Researcher: This site on a GCN5-related N-acetyltransferase from Candidatus Marinimicrobia mixes greasy side chains with charges and backbone groups that need partners when water is displaced. How can a minibinder satisfy both?

The target is MDETKITLHRWQEPAACHVIQKIRYEVFVEEQKVPADEEIDRFDPVSLHVLVHLKTRNGVYEPVATGRLISDGHIGRIAVLKPYRGRGIGLLMMEVLEKKAMEKGISTVELDAQLQALPFYEKAGYIPYGCVFMDAGILHKKMKKILNNRNNEM

The starting binder is MASRLLIAFRDPKGRVALQVAPERYRDEVLEVLREEDLDEVYVILETKEGPKPVLRRRRPRRQ

The predicted pose of the binder on its target:
Amino acid sequence: MDETKITLHRWQEPAACHVIQKIRYEVFVEEQKVPADEEIDRFDPVSLHVLVHLKTRNGVYEPVATGRLISDGHIGRIAVLKPYRGRGIGLLMMEVLEKKAMEKGISTVELDAQLQALPFYEKAGYIPYGCVFMDAGILHKKMKKILNNRNNEM
Amino acid sequence: MASRLLIAFRDPKGRVALQVAPERYRDEVLEVLREEDLDEVYVILETKEGPKPVLRRRRPRRQ
């Protein structure tokens, strides 16, 4: 993952918010057909948002992925633009969000995984629990990960 | 090769969803799909030897 830059944002930052919304719209609304009026929700203004940038050959960083952490430890809105998938960007985002959760004293993070993404989250150390459920017309499974403070020595 | 479920369904408003899931979630998926208000449901288990139908449901029209 050479030339990767990660930045953290609040929804109230207009330029970052615009970029985050553009990535989420492309992945969730256009690709996954989530209704556009359901994509932004009441948690966005109170969440920690991540942007992942890759350096192009021109030396310019381009935003390619986003994700969020809600204060209760719920991670969501994980989106990587299609050309940049399969490069470990999603796992890198999960590590950053999990580290921020630990810094806030959160010991367990949770998420609602679309069923097709279960293998990805299992690779990231998440364990499924509860029942399969439908949300926004997509089948999901709840998953959680207990965070390990031993990584503080790195 | 791990088997996977191919899942397709349509709700009464005409919204169509297509998903893939690991086979180990078959029974949970079927339970949810039977309880949801869906007009059409198709579930196929995709194996190395080819597709195997698991669930096929289409509601008759209501007046």
């Amino acid at each position: 993952m050479d030339e990767t830059k990660i930045t953290l944002h609040r929804w109230q930052e207009p330029a970052a918010c615009h970029v985050i919304q553009k990535i989420r719209y492309e992945v969730f609304v256009e690709e996954q057909k989530v209704p556009a009026d359901e994509e932004i929700d009441r948690f966005d203004p109170v969440s920690l948002h991540v942007l992942v940038h890759l350096k192009t050959r021109n030396g310019v960083y381009e935003p390619v992925a986003t994700g969020r952490l809600i204060s209760d430890g719920h991670i969501g809105r994980i989106a990587v633009l299609k050309p940049y998938r399969g490069r470990g960007i999603g796992l890198l985002m999960m590590e950053v969000l999990e580290k921020k959760a630990m810094e806030k004293g959160i010991s367990t993070v949770e998420l609602d995984a679309q069923l097709q993404a279960l293998p990805f989250y299992e690779k990231a150390g998440y364990i499924p629990y509860g029942c399969v459920f439908m949300d926004a017309g997509i089948l999901h499974k709840k998953m959680k990960k207990i965070l390990n403070n031993r990584n503080n020595e790195m | 090769m791990a088997s996977r479920l191919l899942i397709a369904f349509r709700d009464p408003k005409g919204r169509v969803a297509l998903q893939v899931a690991p086979e180990r979630y078959r029974d949970e998926v079927l339970e949810v799909l039977r309880e949801e208000d869906l007009d059409e449901v198709y579930v196929i288990l995709e194996t190395k030897e080819g597709p195997k139908p698991v669930l096929r449901r289409r509601r008759p029209r209501r007046q």

Modeller: Every structure and binding effect here comes from computation, not from experiment.

Researcher: Does the binder improve with phenylalanine in place of Arg15, histidine in place of Arg24, tyrosine in place of Val29 and tryptophan in place of Glu36?

Modeller: No, predicted binding is far worse, with no reliable bound arrangement. Originally, Arg15 hydrogen-bonds to the target's Lys33 and Ala136 backbone, Arg24 pairs with its Glu122, Val29 grazes its Leu115 and Leu139, and Glu36 rests on its Met134. Lost polar partners or added bulk could be responsible.

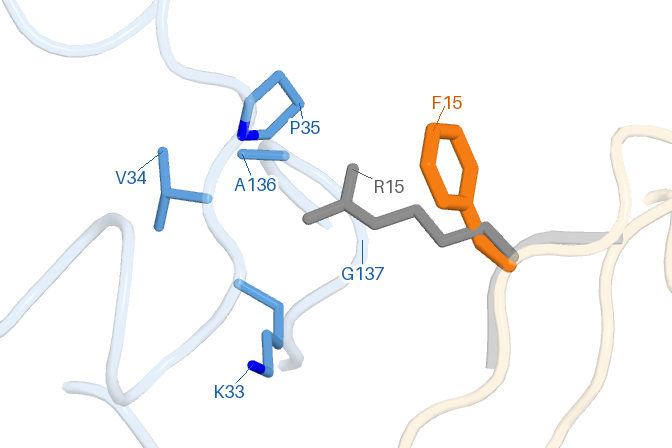
Phenylalanine (new, orange) in place of Arg15 (old, gray), overlaid on the earlier pose near target Lys33, Pro35 and Ala136 (blue). The close-ups each come from a single predicted structure, whose polar contacts are dashed; the text follows the consensus of the predictions, so the two can differ.

Researcher: Does glutamine in place of Ala17, on the second strand, hold the target more firmly?

Modeller: Yes, more firmly in the prediction, so this becomes the working design. Either residue only brushes target Gly137, so the benefit may be indirect. The binder's Gln19 gains a hydrogen bond to that glycine's backbone and Pro22 meets target Leu115, while Ile7 and Phe9 lose contacts.

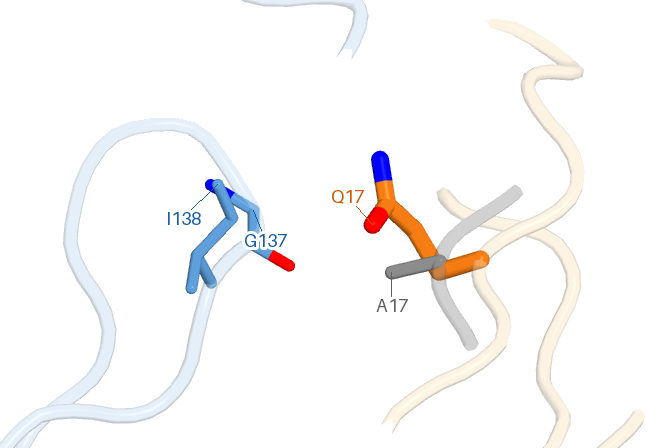
Glutamine in place of Ala17, near target Gly137 and Ile138.

Researcher: Assume threonine in place of Phe9, on the first strand. Is binding predicted to drop?

Modeller: No, it is predicted to rise, and the edit stays. The ring's contact with target Met134 disappears, but the binder's Gln17 now hydrogen-bonds to the target's Gln32 and Lys33 backbone and lies against its Gly137. Removing bulk may let the neighbouring strand settle.

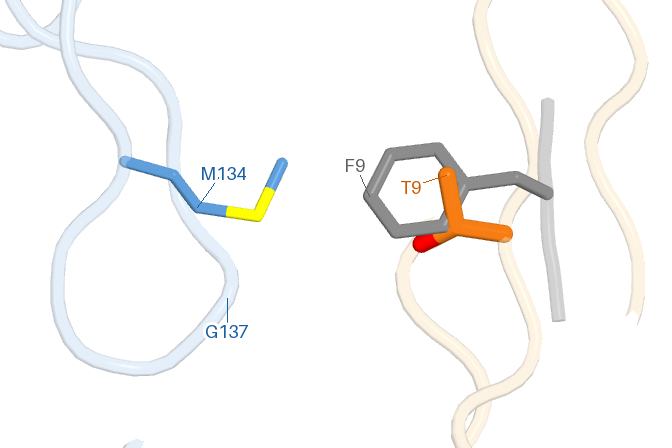
Threonine in place of Phe9, with target Met134 and Gly137.

Researcher: Does proline in place of Lys48 improve binding?

Modeller: No, it is predicted to be roughly neutral and is left out. Neither residue in this binder loop keeps contact with the target.

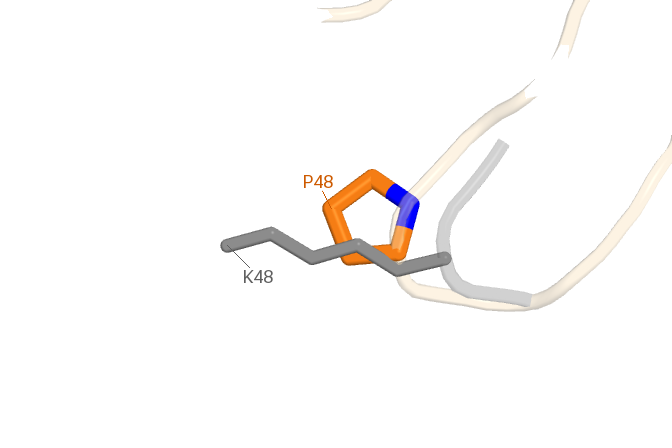
Proline in place of Lys48, with no target residue close enough to draw.

Researcher: I wonder whether glycine in place of Glu28, in the first helix, tightens the hold.

Modeller: No, the predicted hold is about as firm, and Glu28 stays. Glycine gives up a salt bridge to target Lys141, a hydrogen bond to the target's Val132 backbone and most of the packing there. Those bonds may barely repay the cost of taking a carboxylate out of water.

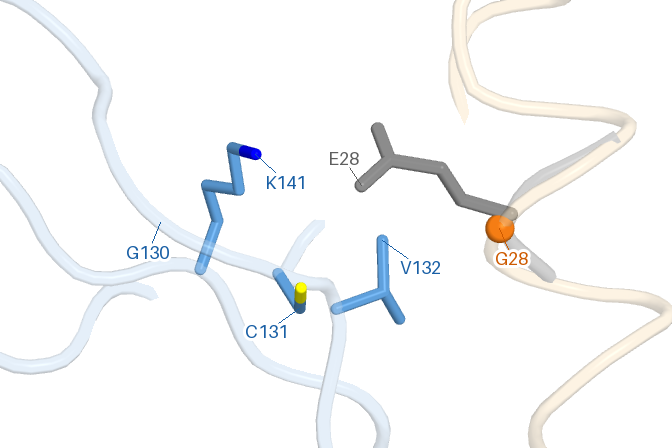
Glycine in place of Glu28, near target Val132 and Lys141.

Researcher: With lysine in place of Gln17, should binding fall?

Modeller: No, it is predicted to stay level, so Gln17 remains. Lysine trades hydrogen bonds to the target's Gln32 and Lys33 backbone for one to its Ala136 backbone, and lies along its Lys33 and Ile138. Either long polar side chain seems able to find partners.

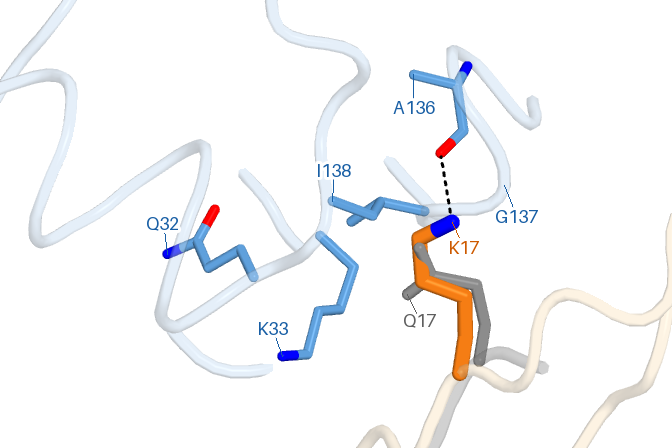
Lysine in place of Gln17, among target Gln32, Lys33, Ala136 and Ile138.

Researcher: Does phenylalanine in place of Tyr25 help?

Modeller: No, the prediction is roughly neutral, and Tyr25 is retained. Both rings in this binder loop press against target Leu118 and Lys141, and phenylalanine also reaches its Val132. The hydroxyl appears dispensable.

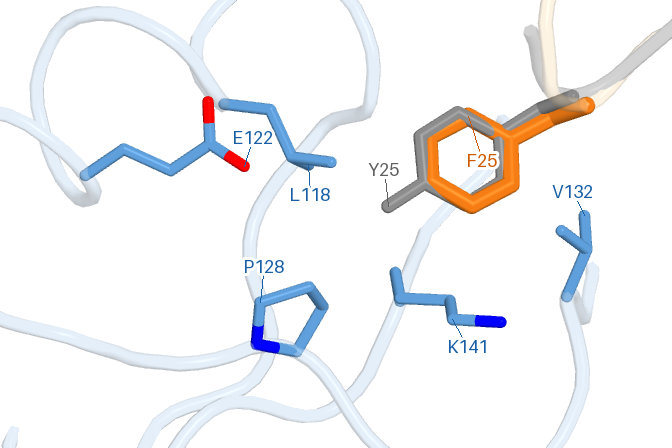
Phenylalanine in place of Tyr25, beside target Leu118, Val132 and Lys141.

Researcher: Is the target held more firmly with isoleucine in place of Val20, serine in place of Ala21, tyrosine in place of Val29 and aspartate in place of Glu36?

Modeller: No, far less firmly by prediction, and no convincing complex forms. In the working design, Val20 pairs backbones with target Gln116, while Ala21, Val29 and Glu36 touch target Leu115, Leu139 and Met134 respectively. Tyrosine again replaces Val29 and might crowd that greasy patch, but its effect isn't isolated.

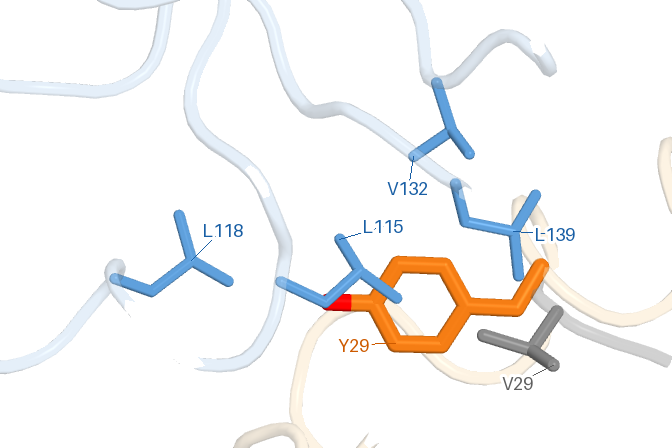
Tyrosine in place of Val29, near target Leu115, Leu118, Val132 and Leu139.

Researcher: Suppose aspartate in place of Glu28. Is a drop expected?

Modeller: No, predicted binding stays level, and the edit is not kept. The shorter acid still touches target Val132 but loses the hydrogen bond there and the salt bridge to target Lys141. The binder's Gln17 also loses its bond to target Lys33. Like glycine, aspartate suggests the salt bridge adds little.

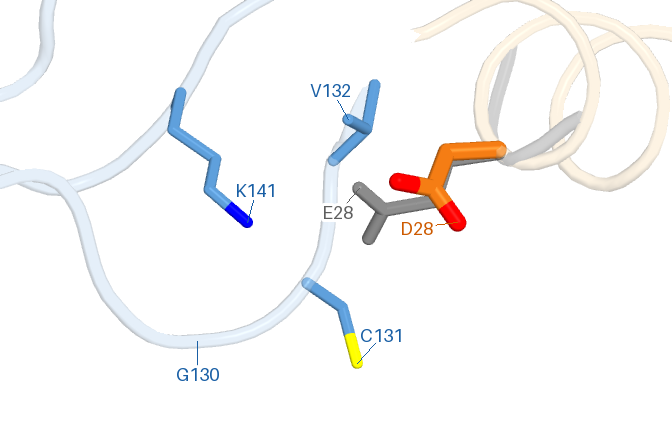
Aspartate in place of Glu28, near target Val132 and Lys141.

Researcher: Does leucine in place of Val20 improve binding?

Modeller: No, it is roughly neutral as modelled, so valine stays. The backbone pairing with target Gln116 persists, joined by another hydrogen bond from the binder's backbone. Such bonds need no particular side chain, which may explain the tolerance.

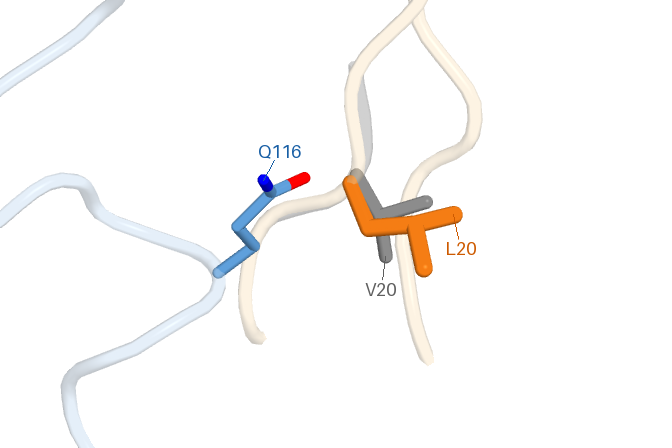
Leucine in place of Val20, beside target Gln116.

Researcher: I'm curious whether isoleucine in place of Ala21, next along that strand, gives a firmer hold.

Modeller: No, the predicted hold is far weaker, and Ala21 stays. Isoleucine still touches target Leu115, but the binder's Val20 loses its pairing with target Gln116, Pro22 leaves target Leu115, and Val32 leaves target Leu139. The branched side chain probably wedges the surfaces apart.

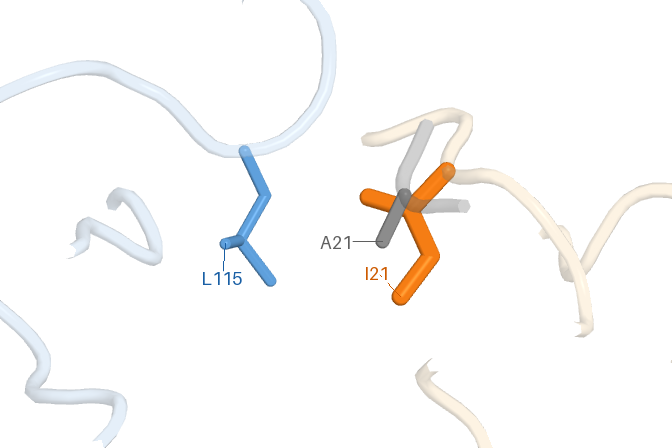
Isoleucine in place of Ala21, against target Leu115.

Researcher: Assume proline in place of Ser3, threonine in place of Val20, serine in place of Glu36 and arginine in place of Lys52. Does predicted binding drop?

Modeller: No, it is predicted to rise, and all these edits enter the working design. Thr20 keeps the pairing with target Gln116 and adds a backbone hydrogen bond, though leucine does that without benefit. Ser36 lets go of target Met134, and binder positions 3 and 52 stay clear of the target. The binder's Arg15 and Gln17 now lean on target Lys33, and Gln17 bonds to the target's Ala136 backbone. No single edit can take the credit.

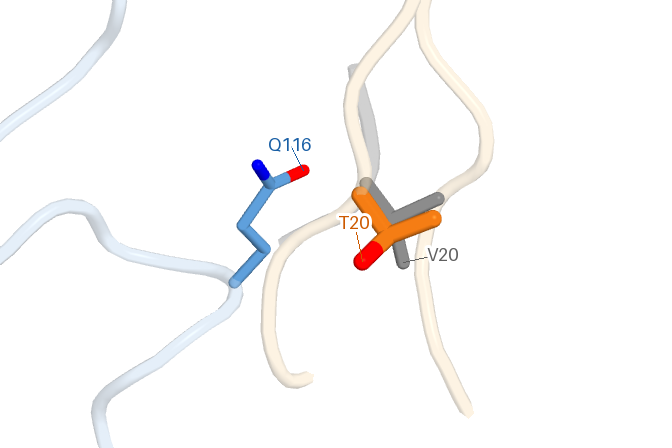
Threonine in place of Val20, beside target Gln116.

Researcher: Does tyrosine in place of Leu38 strengthen binding?

Modeller: No, the candidate is predicted to be about level, and leucine remains. The ring turns this binder loop's glancing contact with target Met134 into fuller packing, apparently for little return.

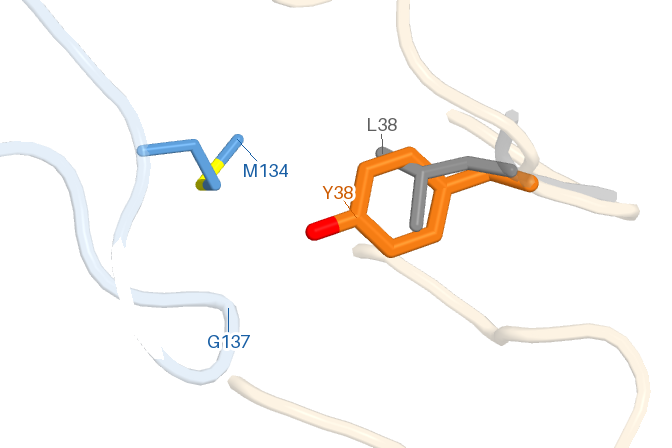
Tyrosine in place of Leu38, near target Met134 and Gly137.

Researcher: Is the hold firmer with phenylalanine in place of Arg15, lysine in place of Gln17, phenylalanine in place of Tyr25 and alanine in place of Leu33?

Modeller: No, it is predicted to be less firm, so none is adopted. Phe15 abandons target Lys33 and Pro35, Lys17 lacks glutamine's hydrogen bonds to the target backbone, and Ala33 loses a faint touch on target Met134. New packing, including Phe25 on target Val132, seems not to compensate. Lys17 and Phe25 are each neutral in an earlier design, which casts suspicion on losing Arg15 without proving it.

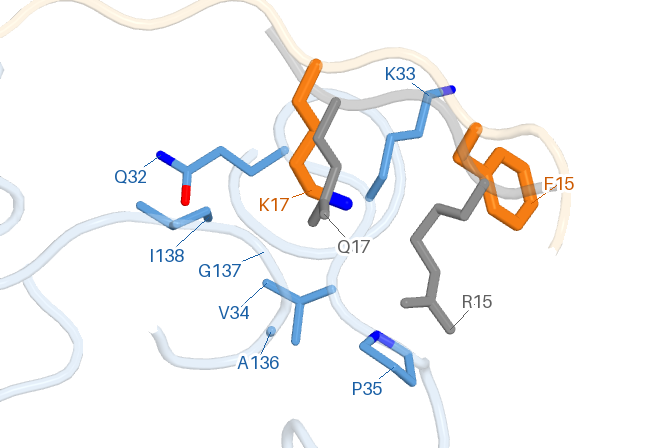
Lysine in place of Gln17 and phenylalanine in place of Arg15, near target Lys33, Pro35, Gly137 and Ile138.

Researcher: Suppose phenylalanine in place of Gln19. Should binding weaken?

Modeller: Yes, it is predicted to drop, and Gln19 stays. Both side chains lie against target Ile138 and Leu139, but only glutamine hydrogen-bonds to the target's Gly137 and Leu139 backbone. The ring probably covers those polar groups without satisfying them. The binder's Val32 also slips off target Met134, although its Leu33 reaches target Leu139.

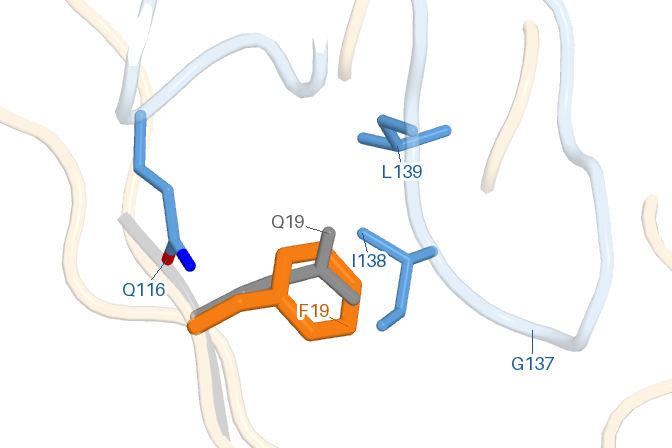
Phenylalanine in place of Gln19, beside target Gly137, Ile138 and Leu139.

Researcher: Does binding improve with lysine in place of Gln19, valine in place of Arg24, threonine in place of Val29 and glutamine in place of Leu38?

Modeller: No, it is predicted to be far worse, with no dependable placement on the target, and the candidate is set aside. Lysine cannot accept hydrogen bonds as glutamine can, valine cannot form a salt bridge with target Glu122, and threonine brings a hydroxyl toward target Leu139. Leu38 only skims target Met134 beforehand. The causes can't be separated.

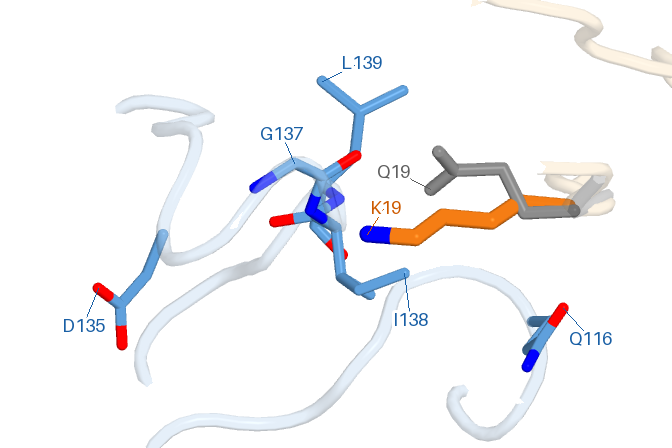
Lysine in place of Gln19, overlaid on the earlier pose near target Gln116, Gly137 and Leu139.

Researcher: Which design is best overall, and what does this target want?

Modeller: The working design carrying Pro3, Thr9, Gln17, Thr20, Ser36 and Arg52 is predicted to bind far better than the start, with a confidently modelled interface.

Its sequence is MAPRLLIATRDPKGRVQLQTAPERYRDEVLEVLRESDLDEVYVILETKEGPRPVLRRRRPRRQ

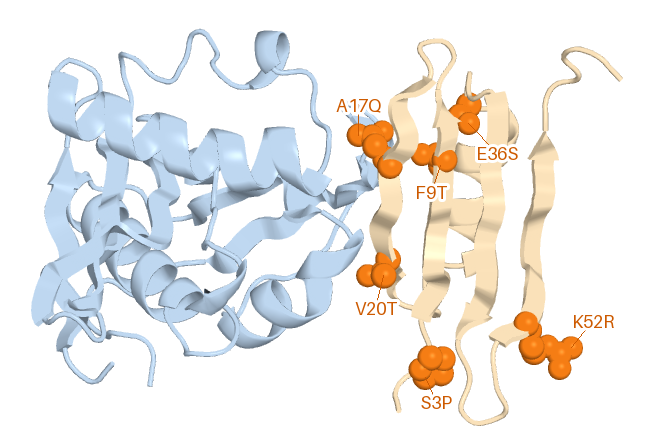
The final complex, with the target pale blue, the binder pale orange and side chains changed from the start as orange spheres.

Modeller: The predictions favor a second binder strand that satisfies the target's backbone: glutamine at 19 for target Gly137 and Leu139, a long polar residue at 17, and backbone pairing from 20 to target Gln116. They favor small alanine at binder position 21 against target Leu115, and threonine over phenylalanine at 9.

Around that strand, the binder's Tyr25 covers target Leu118, where phenylalanine also serves, and its Val29 and Val32 meet target Leu139. Keeping the binder's Arg15, Arg24 and Val29 looks prudent, though they change only alongside other edits, while its Glu28 appears replaceable. The predictions argue most directly against bulk at binder position 21 and against trading Gln19's hydrogen bonds for a greasy ring.